The target is a nucleotidyltransferase domain-containing protein from Micrococcaceae.

Target sequence: MIQAAKGTDLFIEFLSQRIGLWPLSPLQVTLFGSAARGDMGNRSDIDLLFIIPDGASDDLYERIADLAVEAYGLTGNDVRPMTYEAAEVHVAPIFDSITSEGIHVYGDEGWLRRRLAGKTAA

Starting minibinder sequence: PSEELKRKIDEILDENLDIYMEGEKALRAFLEAQGVSEEDSEEALKAFKVGIMKAQRDSLRELMR

Co-folded model of the target and the binder:
Amino acid sequence: MIQAAKGTDLFIEFLSQRIGLWPLSPLQVTLFGSAARGDMGNRSDIDLLFIIPDGASDDLYERIADLAVEAYGLTGNDVRPMTYEAAEVHVAPIFDSITSEGIHVYGDEGWLRRRLAGKTAA
Amino acid sequence: PSEELKRKIDEILDENLDIYMEGEKALRAFLEAQGVSEEDSEEALKAFKVGIMKAQRDSLRELMR
Repeated sequence: MIQAAKGTDLFIEFLSQRIGLWPLSPLQVTLFGSAARGDMGNRSDIDLLFIIPDGASDDLYERIADLAVEAYGLTGNDVRPMTYEAAEVHVAPIFDSITSEGIHVYGDEGWLRRRLAGKTAA
Repeated sequence: PSEELKRKIDEILDENLDIYMEGEKALRAFLEAQGVSEEDSEEALKAFKVGIMKAQRDSLRELMR
């Protein structure tokens, strides 16, 4: 329990610190999928939602891709970023799953929840 | 309802990962074999990486439309 939780916390801290060094920031980064449900085995994929500003520069896209490669090198698990620009986020089952099961990594922890509840439902 | 959508998202993420990982290695090896400068190689690799990420974004946008 403590060792597994510590390993996950250290990985999340690694991601958060690396993203925090970027010149431009994602609005929210959330770990989801089987890794978020506690299925972080040797072969489990690590799925990361990146919500980014509309019209994000190529630099931000490149940094997301490079982070996935770096995280693979550290964990031995495939890391699969899923990117959405803020205006493209709408009510959908995948986002409901992420809000209910996801683990916060970086940025505004409430951004996705508020977007789904306020802008599309209103 | 959501099981088919989740499966389609998984397929997009998995396919993009395969292209990205295999494609970057192949392109880097090709550029090195052709004697392309490090500066030009990094520029080409950036364009490839950005292109793959944007293609995934567009696929997800279309799926969720």

All structures and binding effects described here were computed, and none was measured.

## Variant 1: K6A and L60K

With K6A and L60K, the binder was far less likely to bind, by the model, than the starting design, which remained the reference. Binder K6, in the first helix, had only grazed target S97, while L60, in the second, had rested against target M82 and Y84. The variant could not be placed reliably on the target. Putting a charge against that hydrophobic surface was the likelier cause, though the edits were not separated.

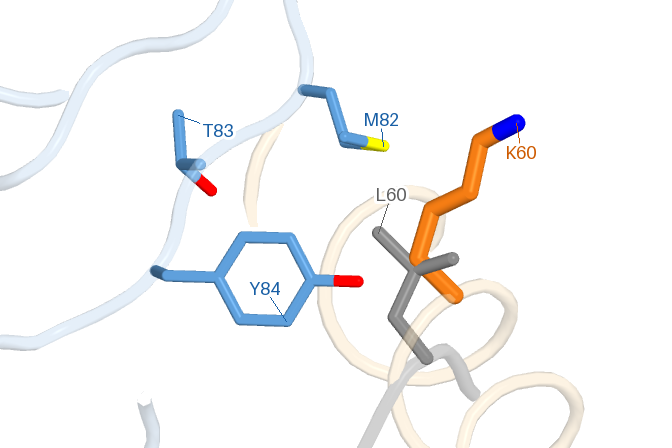
L60K beside target M82, T83 and Y84, with the old side chain in gray, the new one in orange and target residues in blue. In every panel, a dashed line is a polar contact in that particular model; the text goes by what most predictions agree on, which may be fewer bonds.

## Variant 2: D10A

Predicted affinity fell with D10A. The aspartate, in the binder's first helix, had formed a salt bridge with target R80, which alanine hardly reached. Binder K6 picked up contacts with target P93 and S97, but these apparently did not make up for the lost charge pair.

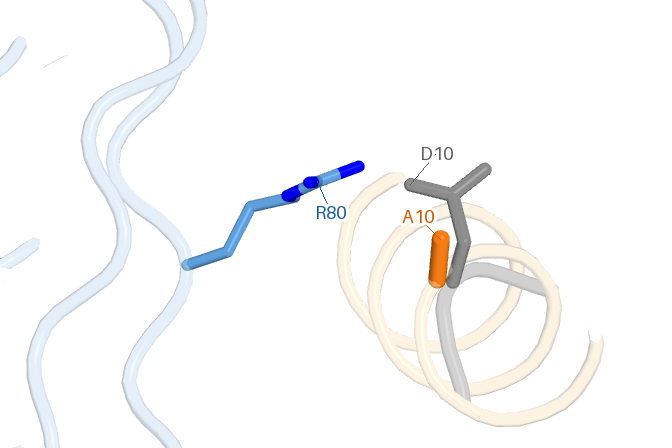
D10A with target R80.

## Variant 3: M53Q and K54R

M53Q and K54R together lowered computed binding. Binder M53 had reached from the second helix to target Y61, I64, A65 and P81, and glutamine lost I64 and P81. Arginine at 54 kept the lysine's salt bridge to target D58 and contact with Y61, adding a hydrogen bond to the backbone of target A56. I would suspect the polar amide in a largely nonpolar site, although K54R could have contributed.

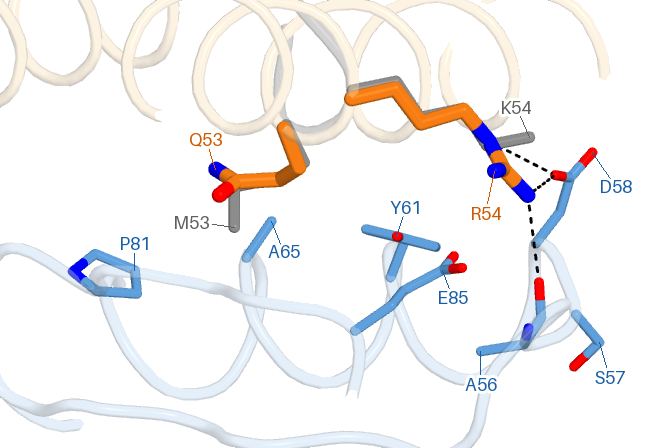
M53Q and K54R among target residues including A56, D58, Y61, A65 and P81.

## Variant 4: L13E

L13E sent predicted affinity sharply down. Binder L13 had lain against R80 and M82 on a target strand. Glutamate kept both contacts and even formed a salt bridge with R80, but it also sat close to target D47. Repulsion from that aspartate, with the cost of partly burying a carboxylate, probably outweighed the new pairing.

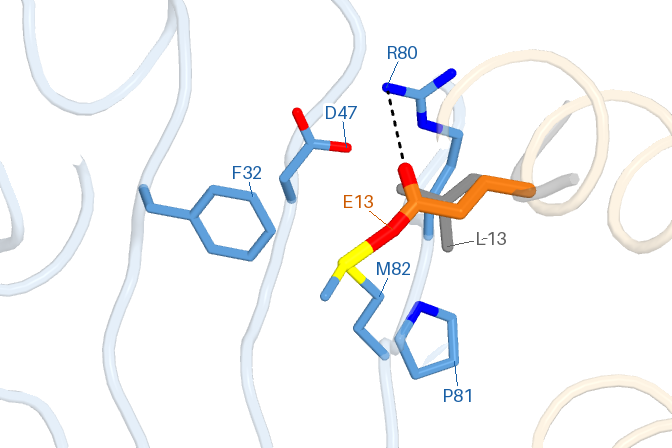
L13E with target F32, D47, R80, P81 and M82.

## Variant 5: E24L

Computed binding went up with E24L, and this variant became the reference. Binder E24 had only brushed target V69, and leucine made no lasting contact, so direct interactions did not explain the gain. Elsewhere, hydrogen bonds appeared between binder K6 and target S97, and between binder D10 and target R80. Removing an acid near an acidic target may have helped, as may a steadier helix.

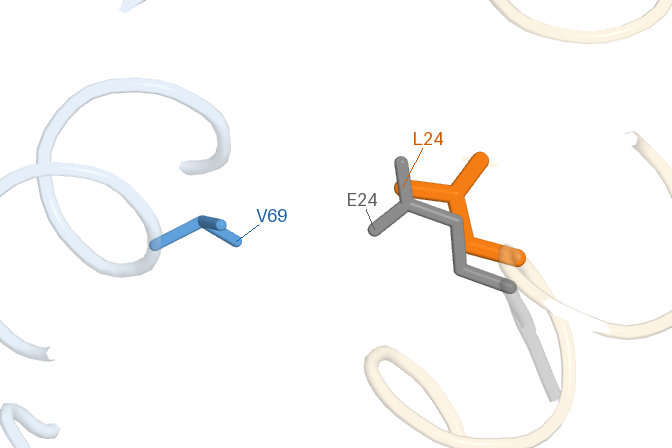
E24L near target V69.

## Variant 6: K6F and L17F

The pair K6F and L17F made the binder more likely to bind, by the model, and both edits were carried forward. At binder position 6, a hydrogen bond to target S97 gave way to a ring lying against P93, I94 and S97. At 17, phenylalanine kept the leucine's contacts with target D78 and R80 and extended to Y72 and V79. Both rings plausibly buried more nonpolar surface, but neither could be credited alone.

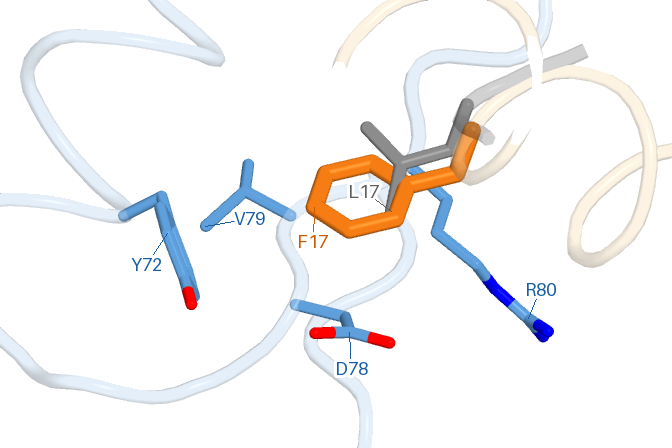
L17F with target Y72, D78, V79 and R80.

## Variant 7: I9N and D10W

Predicted affinity dropped steeply when I9N was combined with D10W. Asparagine gave up the hydrophobic contact between binder I9 and target I94. Tryptophan spread across target F32, D47, R80 and M82 and hydrogen-bonded to D47, but the salt bridge to R80 was gone. Binder L5 and F6 also came away from target P93. The lost charge pair fitted the D10A result, though tryptophan's bulk or the polar residue at 9 may have mattered too.

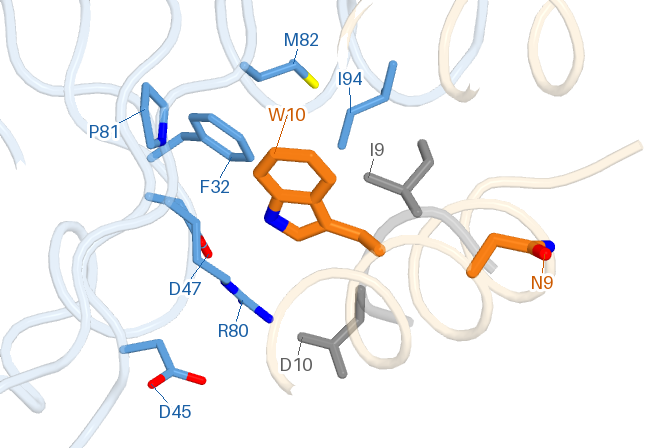
D10W and I9N among target residues including F32, D47, R80, M82 and I94.

## Variant 8: F6W and K46N

F6W with K46N produced a large fall in computed binding. The larger ring at binder position 6 still met target I94 and S97 but lost P93. On the second helix, asparagine hydrogen-bonded to target E62 but gave up the lysine's contact with D58 and salt bridge with D59. Binder K49 also lost its salt bridge to E62. A poorly fitting ring, less positive charge facing these acids, or both could have been responsible.

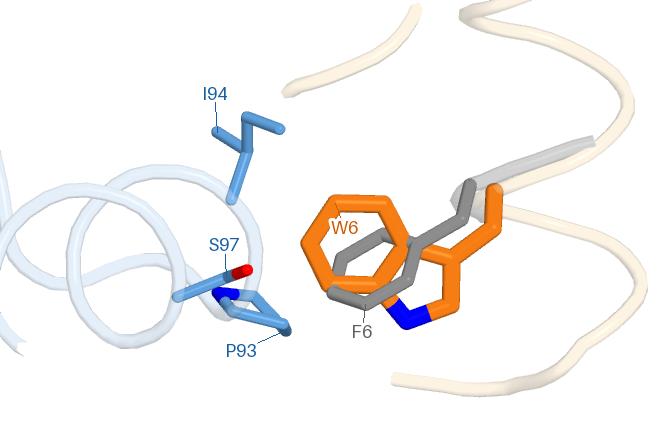
F6W with target P93, I94 and S97.

## Variant 9: Y20L

With Y20L, predicted affinity rose, making this the new reference. Binder Y20 had touched A65 and V69 on a target helix, whereas leucine touched only A65. However, binder M21 now reached target V69, and binder K49 reached target A65. The smaller side chain may have let its neighbours settle closer to that helix.

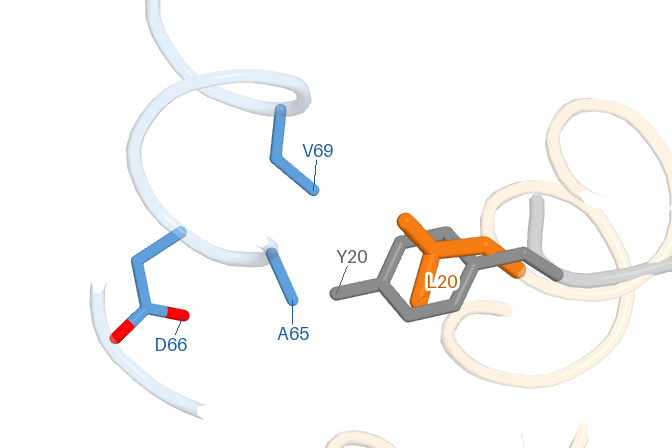
Y20L with target A65, D66 and V69.

## Variant 10: A44V and R61K

Computed binding was essentially unchanged by A44V and R61K, so neither was kept. Binder position 44 stayed clear of the target with either residue. Lysine at binder position 61 still touched target E88 but lost the arginine's salt bridges to E85 and E88. Those pairs may have been worth little at the edge of the interface, where water competes for charges.

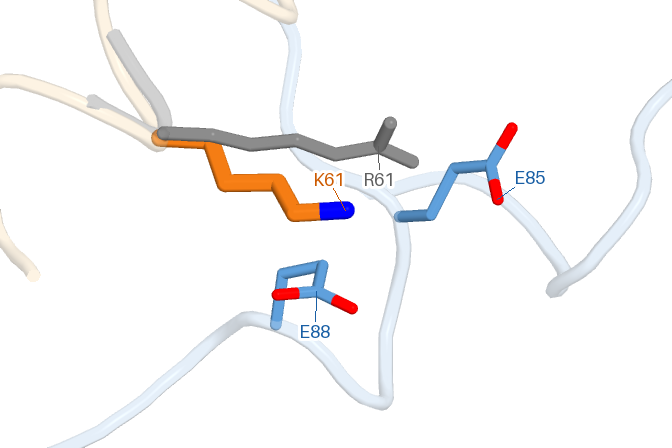
R61K with target E85 and E88.

## Variant 11: I52V

I52V left the binder about as likely to bind, by the model, and the reference stood. Neither side chain at this second-helix position engaged the target consistently, so trimming a methyl group had no interface contact to disturb.

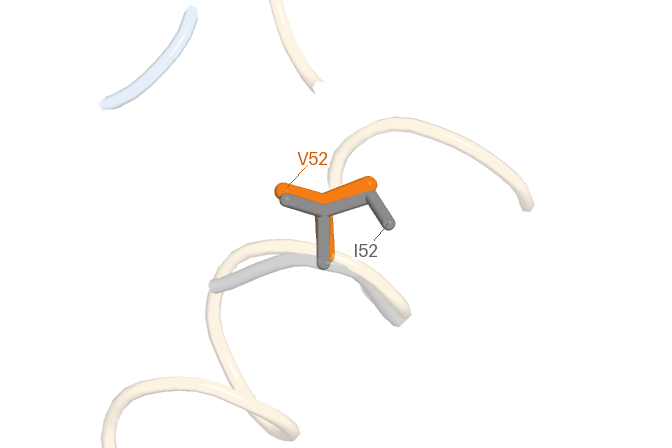
I52V, with no target residue close enough to be drawn.

## Variant 12: L13W and F17M

Under L13W and F17M, computed binding went down a long way. Tryptophan at binder position 13 kept target R80 and M82, reached F32 and D47, and hydrogen-bonded to the P81 backbone. Methionine at 17 touched target R80 and P81 but surrendered Y72, D78 and V79. Crowding at 13 or loss of the ring at 17 could each explain the fall. As with D10W, a tryptophan's extra contacts did not guarantee a better prediction.

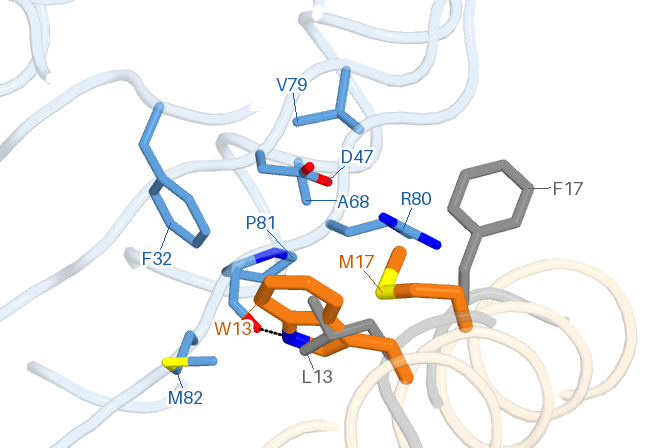
L13W and F17M among target residues including F32, D47, V79, R80, P81 and M82.

## Variant 13: Q56N

Predicted affinity held steady with Q56N, which was not adopted. Binder Q56 had hydrogen-bonded to the backbone of target P81 and T83, and the shorter amide reached only P81. A new backbone hydrogen bond between binder L60 and target Y84 may have compensated, or the T83 bond may have mattered little.

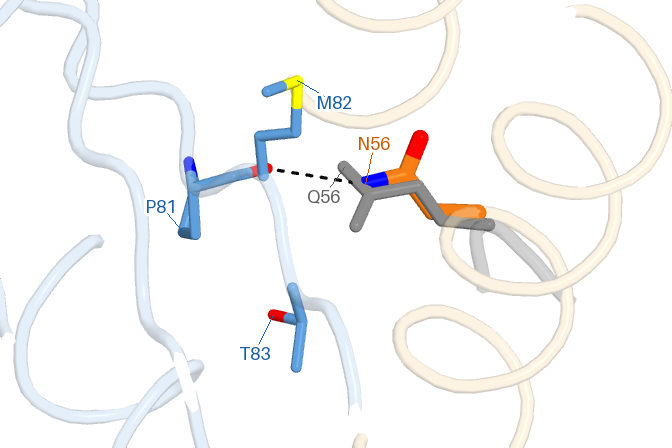
Q56N with target P81, M82 and T83.

## Variant 14: F6H and Q56E

F6H and Q56E together made no real difference to computed binding. Histidine at binder position 6 kept a ring against target P93 and I94 and hydrogen-bonded to S97. Glutamate at 56, lacking an amide donor, lost the bonds to the target's P81 and T83 backbone. Unless the edits cancelled, those bonds were dispensable.

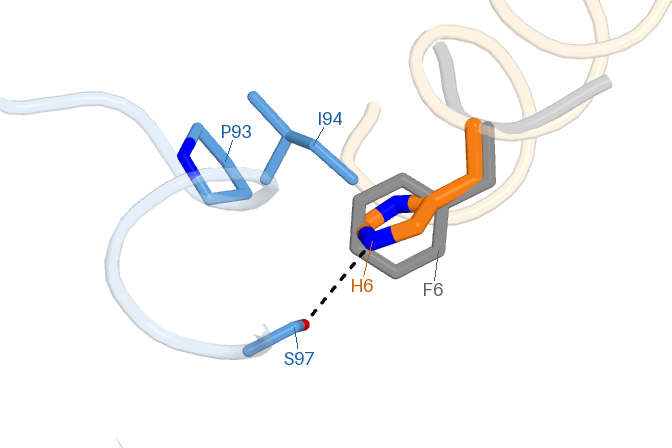
F6H with target P93, I94 and S97.

## Variant 15: L5E

The binder was neither more nor less likely to bind with L5E, by the model. Glutamate, near the binder's N terminus, kept the leucine's contact with target P93 and added a hydrogen bond to the I94 backbone, while binder M64 lost touch with I94. This site was probably exposed enough to accept a charge, unlike position 13.

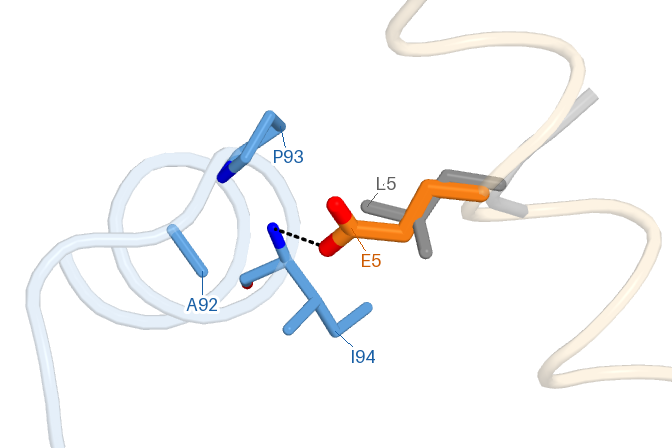
L5E with target A92, P93 and I94.

## Variant 16: F6Y and D14N

With F6Y and D14N, predicted affinity stayed about level. Tyrosine at binder position 6 still covered target P93 and I94, and hydrogen-bonded to S97 and the P93 backbone. Asparagine at 14 removed a negative charge near target D78. Both changes looked sensible chemically, but solvent may have screened the repulsion and offset the new bonds.

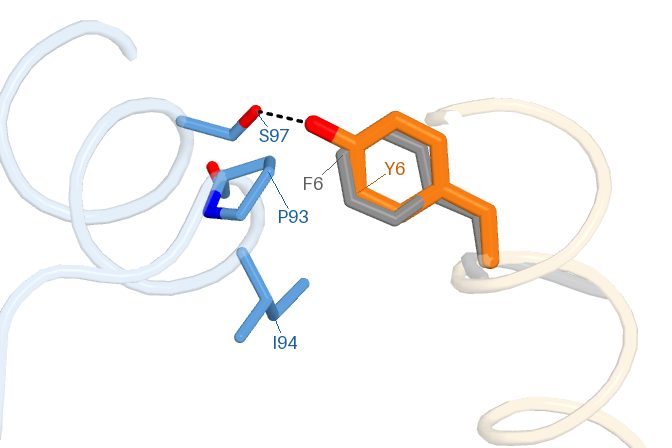
F6Y with target P93, I94 and S97.

## Variant 17: I9K and K46R

Computed binding hardly moved with I9K and K46R. Lysine at binder position 9 came near the like charge of target R80 but, unlike asparagine, kept I94 and also reached M82, presumably through its hydrocarbon stem. Arginine at 46 lost target D58 and D59 but preserved the salt bridge with E62. Retaining some nonpolar length at 9 and a positive charge at 46 may have been enough.

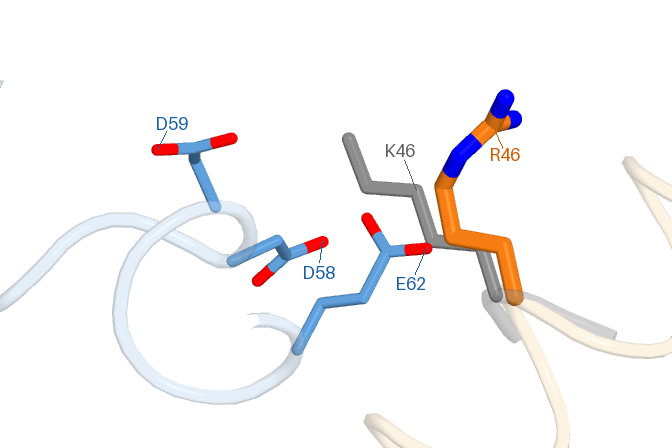
K46R with target D58, D59 and E62.

## Variant 18: S59A

S59A had no appreciable effect on predicted affinity. Neither serine nor alanine at this position in the binder's second helix held a contact with the target, and any help alanine gave the helix did not show in the outcome.

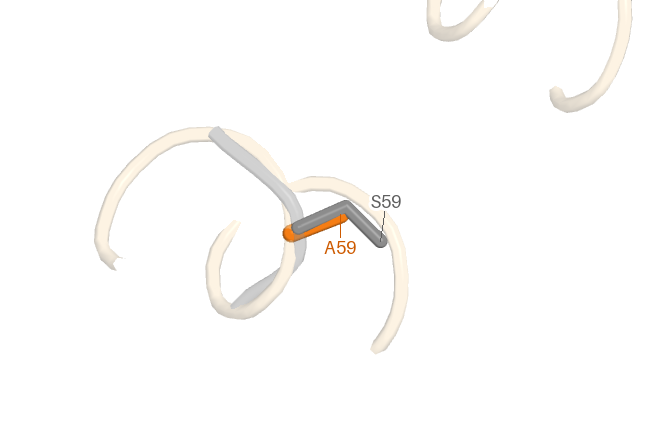
S59A, with no target residue near enough to be drawn.

## Variant 19: M53I

After M53I, computed binding was much the same, and the reference was retained. Isoleucine at binder position 53 kept target Y61 and A65, lost I64 and P81, and gained T83. Glutamine had lost the same contacts in a variant that fared worse, which suggested that nonpolar character mattered more here than methionine's reach, though K54R clouded that comparison.

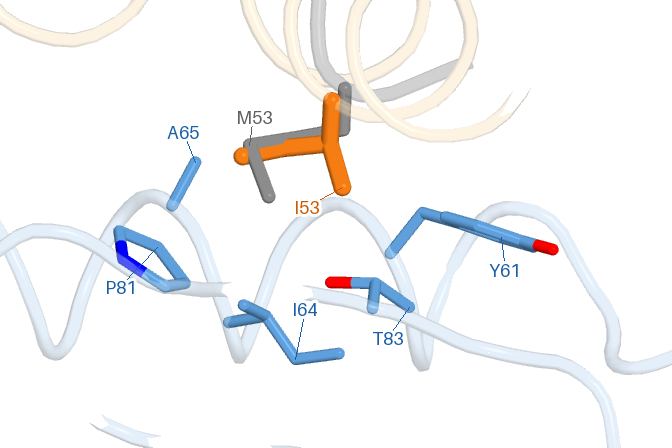
M53I with target Y61, I64, A65, P81 and T83.

## The final design

The best design was variant 9, carrying K6F, L17F, Y20L and E24L. Its interface was confidently modelled, and it was far more likely to bind, by the model, than the start.

Final sequence: PSEELFRKIDEILDENFDILMEGLKALRAFLEAQGVSEEDSEEALKAFKVGIMKAQRDSLRELMR

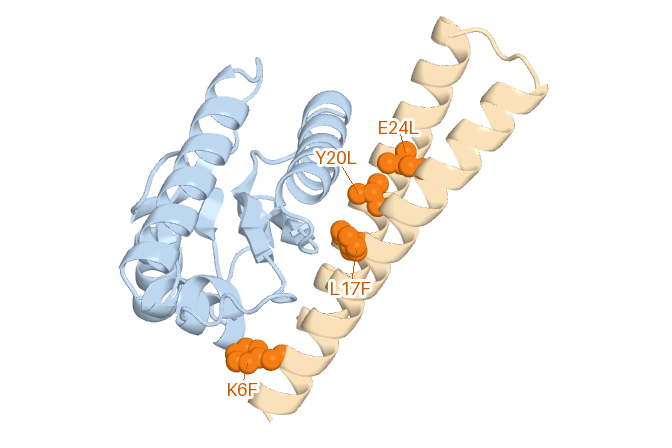
The final complex, with the target in pale blue, the binder in pale orange and side chains that differ from the start as orange spheres.

## What this target wants from a binder

On the binder's first helix, the predictions favored an acid at 10 to pair with target R80, and leucine at 13 against R80 and M82. They also favored, as a pair, phenylalanines at 6, over target P93 and I94, and at 17, beside target Y72 and V79. Histidine or tyrosine appeared to serve equally at 6, while 9 seemed to need enough hydrocarbon to reach target I94. Leucine was preferred to tyrosine at 20 and to glutamate at 24.

On the second helix, the predictions pointed to methionine or isoleucine at 53, against target Y61 and A65, and less directly to a hydrophobic residue at 60, against target M82 and Y84. Basic residues at binder positions 46, 49 and 54 faced the acidic stretch from target D58 to D66, although their individual worth was not established. Binder positions 5, 14, 44, 52, 56, 59 and 61 tolerated the substitutions tried.

The clearest things to avoid were removing the acid at 10 and placing one at 13, near target D47. Tryptophan at 6, 10 or 13, asparagine at 9 or 46, methionine at 17, glutamine at 53 and lysine at 60 all accompanied falls in predicted affinity, but always alongside another edit, so each remained only a suspect.